Student: The target is a phosphopantetheine-binding protein from Thermomonosporaceae, possibly just one domain of it: MRPIPAQADSGDISFDIEVLRGEIAQVLDVTSGEIEDDANLVTLGLDSVKMMAMSARLRRYGVRLRFAHMVEQPTVAGWWRLTSGA

The starting antibody Fv, numbered sequentially along each chain, is: VH: EVQLLESGPELVRLGASVKVSCKASGYTSTSYKMYWVKQSHGKSLEWIGYIRASSDYTSYNQKFKGKATLTVDKSSSTAFMHLNSLTSEDSAVYYCARYYLDSETGKLKYYWGQGTSVTVSS VL: DIVMTQAAPSVPVTPGESVSISCRSSKSVVSSNGNTFLYWFLQRPGQSPQLLIYRASNRESGVPDRFSGSGSGTAFTLRISKVEAEDVGVYYCMQNLESPQTFGGGTKLDVK

The predicted pose of the binder on its target:
């Protein structure tokens, strides 16, 4: 399924890489400024339960990533490339 | 270990501009954010903004929009801060800084440059 | 912007004694998941700031255990037990819950 960024109906919230980083930071309970693009999110504590939580969070923006791809490229940059229609 | 080396002290005239550099070394990452902080003499620290090296994306504290412009030269791992239209209020020490969660340990790392003194003469 | 206030601009201390430095935020710096984004830095004379405490109570690597942080919500304390001459400098609290990051005004530790 191709990820298509969507604005939330209740706020017209656009989706960009910093929104993605912010959602990941919330799940990891760190600040977005602490997460580098190429940092291994699994090493930072993003286990499979938290990846599933990320899938749910991304759906709020109309973004759908395949779980297998999320596991294969567990970085902010990797997930961002997936959302950009790679 | 990450090291941040800033350019030397600057004495500049009112209304001129200045460019401060911050050379980064010891990286294991292929991308980074570089943050800039102002410290006026005897006063607290103020965040200016940051630049992400991989994309040149910038974000500024509203107080410094129009005053500071952040750029990066990826080939030399050097970040730059340009201050325009200098006034006496711009006299300060300017720090570059970087912090991140280390991918191998998950622990916070926080690094500062040594500071660049900018003195604006009237 | 979240305003960080350190009410004491300086605190005198004799080596070997203990001291506490206070910091207050204009709103909670606690995330929805309960993590506290409050940091303490030391700036020794002529030096860059260095991180001492992150997330209110965690010592950075290499920081002696005589430094400890506590507090929650909007009120925070840095405690230094058995102060040493090398502890002279200005101590800043900082919040990193919301952009822009903001610092307190600093508290100078005046070691006699």
């Amino acid at each position: 399924m191709r990820p298509i960024p969507a604005q939330a109906d209740s706020g017209d919230i656009s989706f960009d890489i910093e929104v993605l980083r912010g959602e990941i930071a919330q799940v990891l309970d760190v600040t977005s400024g602490e997460i580098e693009d190429d940092a291994n999110l699994v090493t930072l504590g993003l286990d499979s339960v938290k990846m599933m939580a990320m899938s749910a969070r991304l759906r709020r923006y109309g973004v759908r990533l395949r779980f297998a791809h999320m596991v294969e490229q567990p970085t902010v940059a990797g997930w961002w490339r997936l959302t950009s229609g790679a | 270990e990450v090291q941040l080396l800033e350019s030397g002290p600057e004495l500049v005239r009112l209304g001129a501009s200045v460019k401060v550099s911050c050379k980064a070394s010891g990286y294991t990452s292929t991308s980074y954010k570089m943050y800039w902080v102002k410290q006026s003499h005897g006063k607290s620290l103020e965040w200016i903004g940051y630049i992400r090296a991989s994309s040149d994306y910038t974000s500024y504290n509203q107080k410094f929009k129009g005053k500071a412009t952040l750029t990066v030269d990826k080939s030399s791992s050097t970040a730059f801060m340009h201050l325009n239209s200098l006034t006496s209020e711009d006299s300060a020490v300017y720090y570059c800084a970087r912090y991140y969660l280390d991918s191998e340990t998950g622990k916070l790392k926080y690094y500062w440059g040594q500071g660049t003194s900018v003195t604006v003469s009237s | 912007d979240i305003v960080m206030t350190q009410a004491a601009p300086s605190v005198p201390v004799t080596p070997g004694e203990s001291v506490s430095i206070s910091c207050r935020s204009s709103k909670s710096v606690v995330s929805s998941n309960g993590n506290t984004f409050l940091y303490w830095f030391l700036q020794r004379p002529g030096q860059s700031p260095q991180l001492l405490i992150y997330r209110a109570s965690n010592r950075e690597s290499g920081v002696p255990d005589r430094f400890s942080g506590s507090g929650s919500g909007t009120a925070f304390t840095l405690r230094i037990s058995k102060v040493e001459a090398e502890d002279v400098g200005v101590y800043y609290c900082m919040q990193n819950l919301e952009s822009p990051q903001t610092f307190g005004g600093g508290t100078k530790l005046d070691v006699k």

Where does it sit?

Tutor: On an acidic patch, where target loop residues D29 to T31 and I35 to N40 adjoin helical residues including E18, R21, G33, E34 and L44. All structures and outcomes here are inferred from computer predictions, not measured. Each trial is compared with the reference, the best design so far.

Student: What happens with heavy S to F at position 31 and heavy Y to N at position 100?

Tutor: The pair underperforms in silico. Heavy S31 in CDR-H1 only grazes target D37 and D38, while heavy Y100 in CDR-H3 rests against target E36. The variant has no reliable pose. A bulky ring may suit the aspartates poorly, or asparagine may cover E36 too thinly.

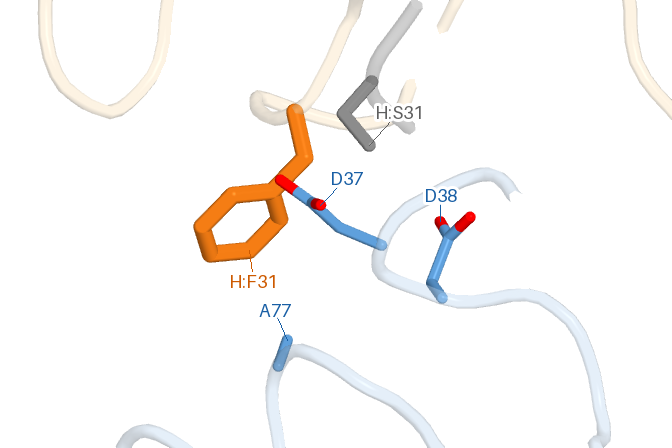
Heavy S to F at position 31 near target D37 and D38, with the old side chain gray, the new one orange and target residues blue. These views use one predicted model apiece and draw its polar contacts as dashes; a bond that most other predictions lack is treated as absent in the text.

Student: And heavy L to R at position 108 with light F to I at position 37?

Tutor: This underperforms by a wide margin. Heavy L108 lies against target E34, and light F37 in CDR-L1 covers target V30 and T31. No convincing complex emerges. Arginine beside glutamate sounds attractive, but any benefit seems outweighed by disturbed packing at one position or both.

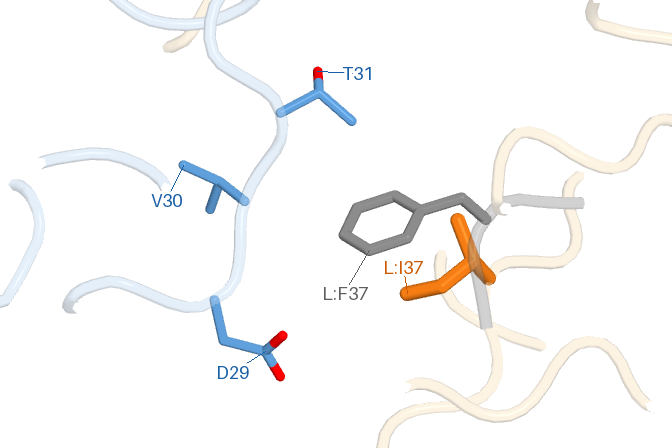
Light F to I at position 37, with target D29, V30 and T31.

Student: What about heavy Y to S at position 57?

Tutor: It performs about the same, so the reference stays. The CDR-H2 tyrosine leans on target E18, whereas serine makes no lasting contact. Heavy Y35 also loses its hydrogen bond to the target G33 backbone, while heavy K33 settles against G33 and away from target R21. The ring appears dispensable.

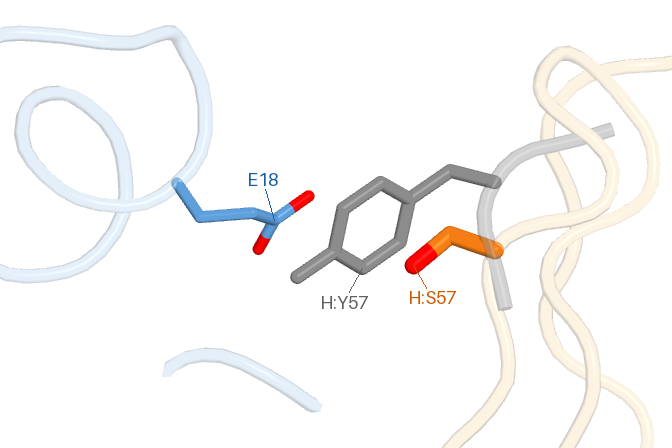
Heavy Y to S at position 57, with target E18.

Student: Heavy L to I at position 101, together with light F to M at position 37?

Tutor: They underperform severely, leaving no dependable pose. Heavy L101 nestles among target V30, E34 and L44 and forms a backbone-to-backbone hydrogen bond with E34. Light F37 also touches V30. Both replacements stay hydrophobic, so shape probably matters: isoleucine branches nearer the backbone, and methionine lacks a flat ring.

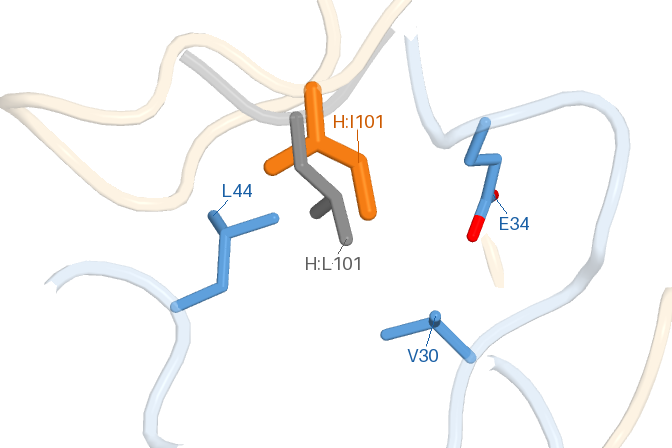
Heavy L to I at position 101, with target V30, E34 and L44.

Student: How about heavy S to N at position 54 and heavy L to K at position 101?

Tutor: That variant falls far below the reference in silico. Heavy S54 hydrogen-bonds to target D37, and asparagine may not fit the same geometry. Lysine would bring a charge beside nonpolar target V30 and L44. Without a trustworthy pose, either explanation is an inference.

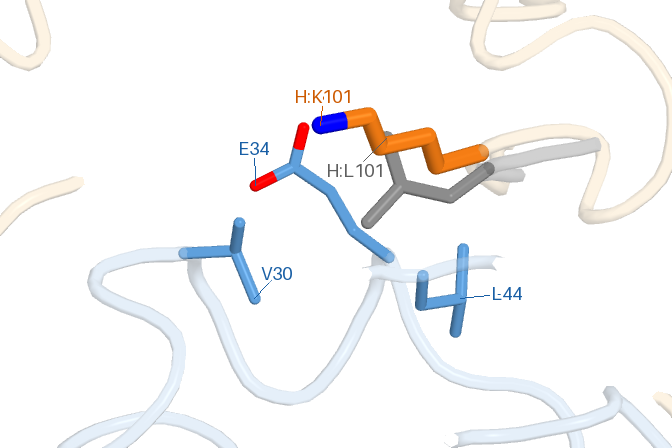
Heavy L to K at position 101, with target V30, E34 and L44.

Student: What does light N to L at position 35 do?

Tutor: It underperforms, and the pose becomes uncertain. This CDR-L1 asparagine sits against target D29 and hydrogen-bonds to its backbone. Leucine is similar in size, but its side chain cannot hydrogen-bond, which suggests the polar amide is what counts.

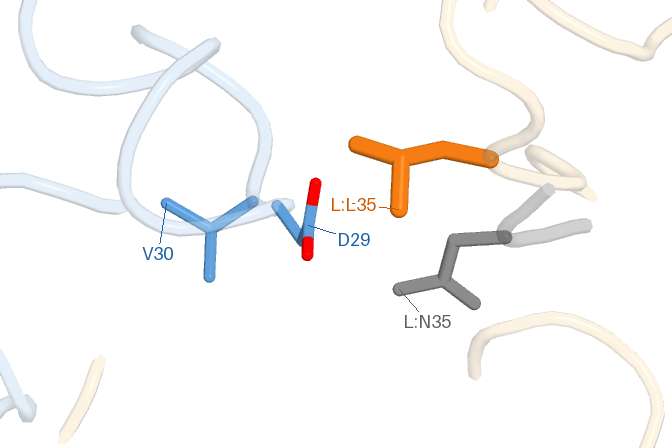
Light N to L at position 35, with target D29 and V30.

Student: And heavy R to Y at position 52?

Tutor: The result is level with the reference, and the edit is not kept. In CDR-H2, arginine forms salt bridges with target E18 and D37 but lies near the like-charged R21. Tyrosine instead packs and hydrogen-bonds with E18 and R21. Backbone hydrogen bonds from heavy S103 to target N40 and light N33 to target Q26 disappear. Gains and losses plausibly cancel.

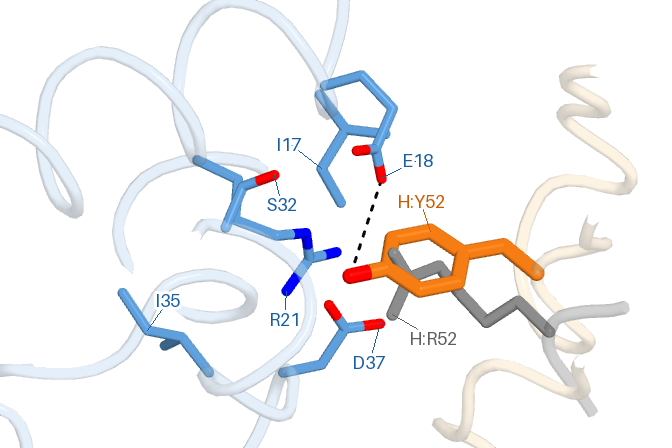
Heavy R to Y at position 52, with target residues including E18, R21 and D37.

Student: Light S to A at position 31, plus light F to Y at position 37?

Tutor: Together they underperform, with no settled pose. Alanine lacks the hydroxyl through which light S31 bonds to target D29, and tyrosine adds a hydroxyl to the ring covering target V30 and T31. Either could be responsible.

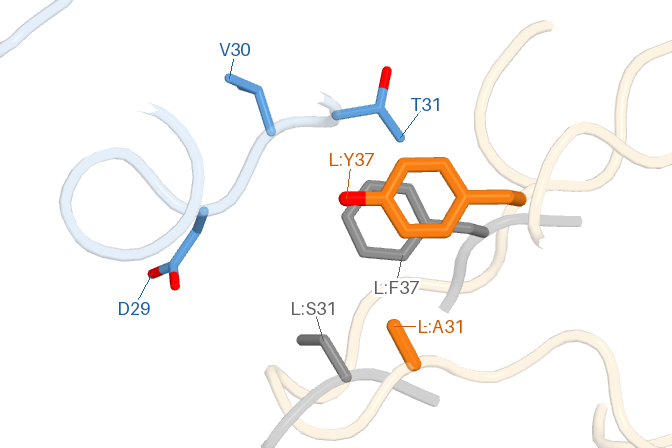
Light S to A at position 31 and F to Y at position 37, with target D29, V30 and T31.

Student: What about light N to Q at position 96?

Tutor: There is no real change, so the asparagine stays. In CDR-L3 it rests on target T31, and the longer glutamine makes a hydrogen bond there. However, heavy S54 loses its bond to target D37, and heavy S103 now merely packs against target N40. A new hydrogen bond need not be a net gain.

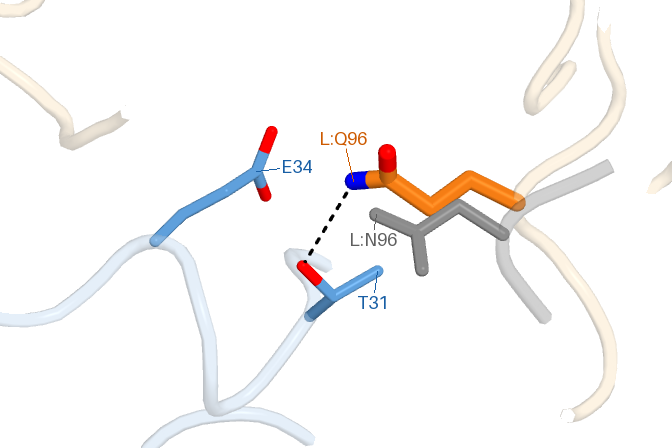
Light N to Q at position 96, with target T31 and E34.

Student: Heavy Y to H at position 35 with heavy L to Y at position 101?

Tutor: This pair underperforms heavily and cannot be placed with confidence. The shorter histidine may miss the target G33 backbone that heavy Y35 reaches, while tyrosine may crowd the leucine's niche by target V30 and L44.

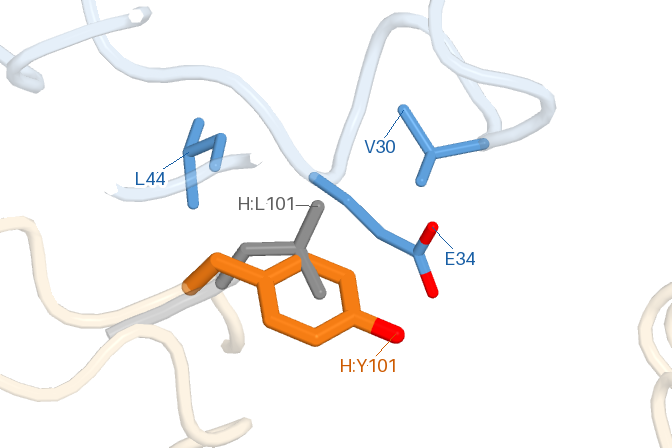
Heavy L to Y at position 101, with target V30, E34 and L44.

Student: And heavy S to N at position 54 with heavy R to P at position 98?

Tutor: In silico, it underperforms badly. Proline cannot replace the salt bridge from heavy R98 to target E36 and may distort CDR-H3, while the serine's bond to target D37 is also at risk. No credible pose remains. Asparagine at heavy 54 has not appeared alone, so its share is unknown.

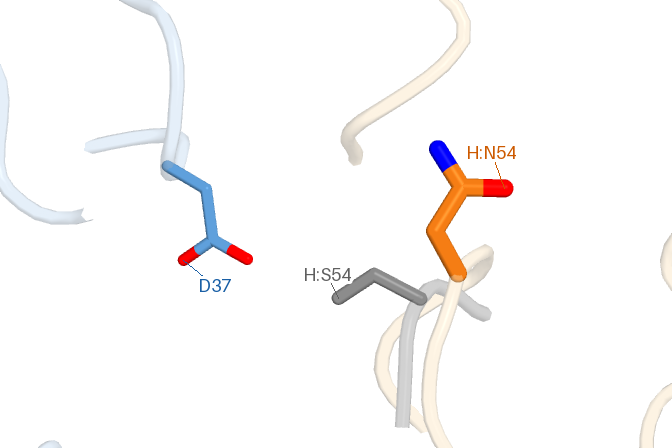
Heavy S to N at position 54, laid onto the earlier design's pose, with target D37.

Student: What happens with light E to Y at position 60?

Tutor: It outperforms by a wide margin and becomes the reference. Neither side chain at this CDR-L2 position steadily touches the target. Elsewhere, heavy S31 gains a hydrogen bond to the target D37 backbone, heavy K33 packs against target G33, and the light N35 backbone bonds to target D29. Removing a negative charge may help against an acidic target, but direct contacts do not explain the gain.

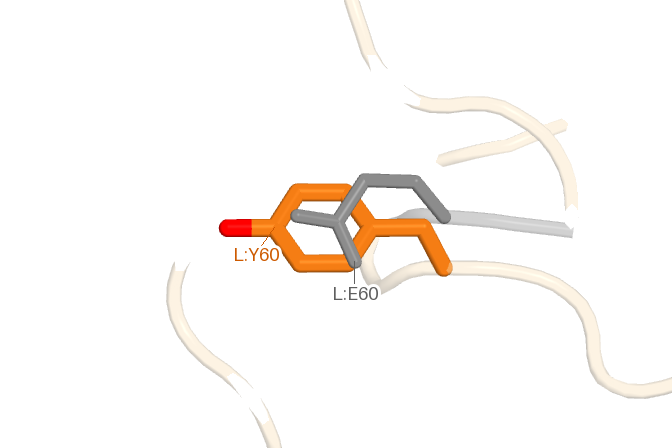
Light E to Y at position 60, with no target residue close enough to draw.

Student: Next, heavy Y to A at position 100 and heavy G to L at position 106?

Tutor: These greatly underperform the new reference, with no reliable pose. Alanine removes the ring lying on target E36. Heavy G106 only brushes target T43 and L44, but leucine there could crowd them or restrict the loop's bending.

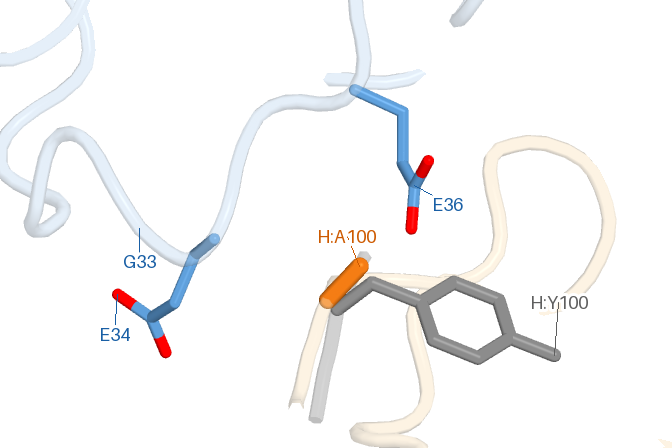
Heavy Y to A at position 100, with target G33, E34 and E36.

Student: Heavy Y to H at position 35 and heavy D to P at position 102?

Tutor: The combination underperforms sharply, and the pose is unresolved. In this reference, heavy Y35 hardly reaches target G33, and heavy D102 just skims target T43 and L44. Such faint contacts explain little. Proline might bend the backbone beside heavy L101, though the histidine could also contribute.

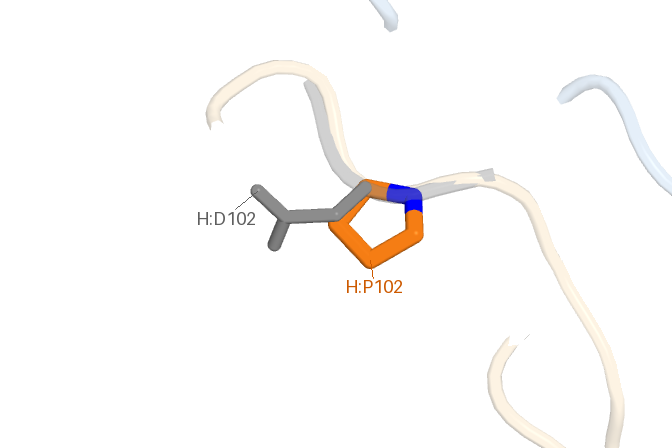
Heavy D to P at position 102, with no target residue close enough to draw.

Student: What does heavy Y to S at position 57 do on this reference?

Tutor: It makes little difference and is not carried forward. Neither residue holds a steady target contact here, although the bond from the light N35 backbone to target D29 is lost. The position again seems tolerant.

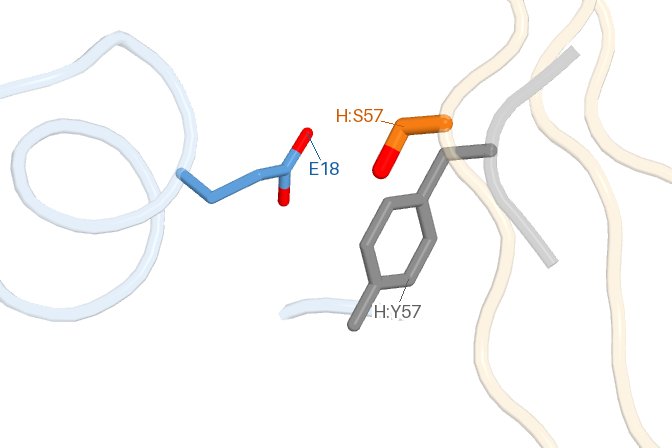
Heavy Y to S at position 57, with target E18.

Student: And heavy K to A at position 33 with light S to N at position 32?

Tutor: The pair strongly outperforms, and both edits are kept. Lysine packs against target G33, which alanine scarcely touches, and light position 32 has no stable contact before or after. Heavy R52 gains hydrogen bonds to the backbone of target S32 and G33, and light N35 adds one to target D29. Trimming the lysine may make room for the arginine, but neither edit is isolated.

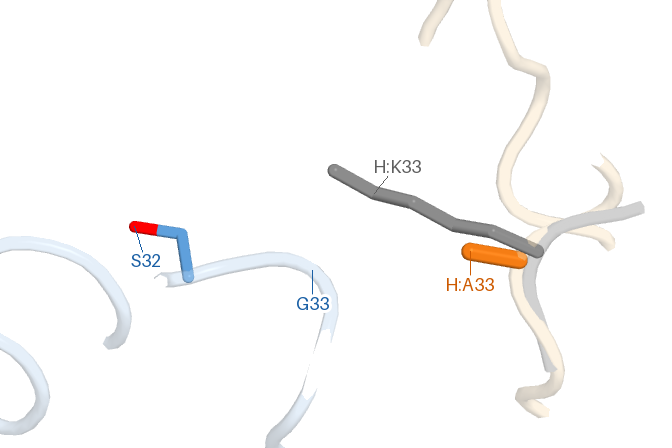
Heavy K to A at position 33, with target S32 and G33.

Student: Which design is best overall?

Tutor: That last one, with heavy A33, light N32 and light Y60. It has a confidently predicted interface and far outperforms the start in silico: VH: EVQLLESGPELVRLGASVKVSCKASGYTSTSYAMYWVKQSHGKSLEWIGYIRASSDYTSYNQKFKGKATLTVDKSSSTAFMHLNSLTSEDSAVYYCARYYLDSETGKLKYYWGQGTSVTVSS VL: DIVMTQAAPSVPVTPGESVSISCRSSKSVVSNNGNTFLYWFLQRPGQSPQLLIYRASNRYSGVPDRFSGSGSGTAFTLRISKVEAEDVGVYYCMQNLESPQTFGGGTKLDVK

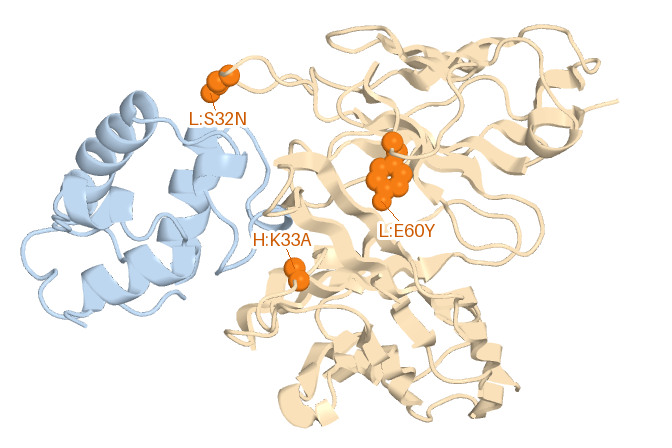
The final complex, with the target pale blue, the binder pale orange and side chains that differ from the start as orange spheres.

Student: So what does this target want from a binder?

Tutor: The predictions favor a snug nonpolar center: heavy L101 against target V30, E34 and L44, light F37 over V30 and T31, and heavy Y100 and L108 along E36 and E34. Changes at these positions all come in pairs, so their individual weights are uncertain.

Around that center, the models place polar partners on the acidic residues: heavy R98 at target E36, light R55 at E34, heavy S31 and S54 at D37, and light S31 and N35 at D29. Heavy 52 accepts arginine or tyrosine near target E18, and heavy 57 and light 96 show some latitude. Tyrosine over glutamate is favored at light 60, as is a small heavy 33 paired with light N32.

The predictions argue against a hydrophobic replacement for light N35 and, more tentatively, against reshaping the center or putting proline in CDR-H3.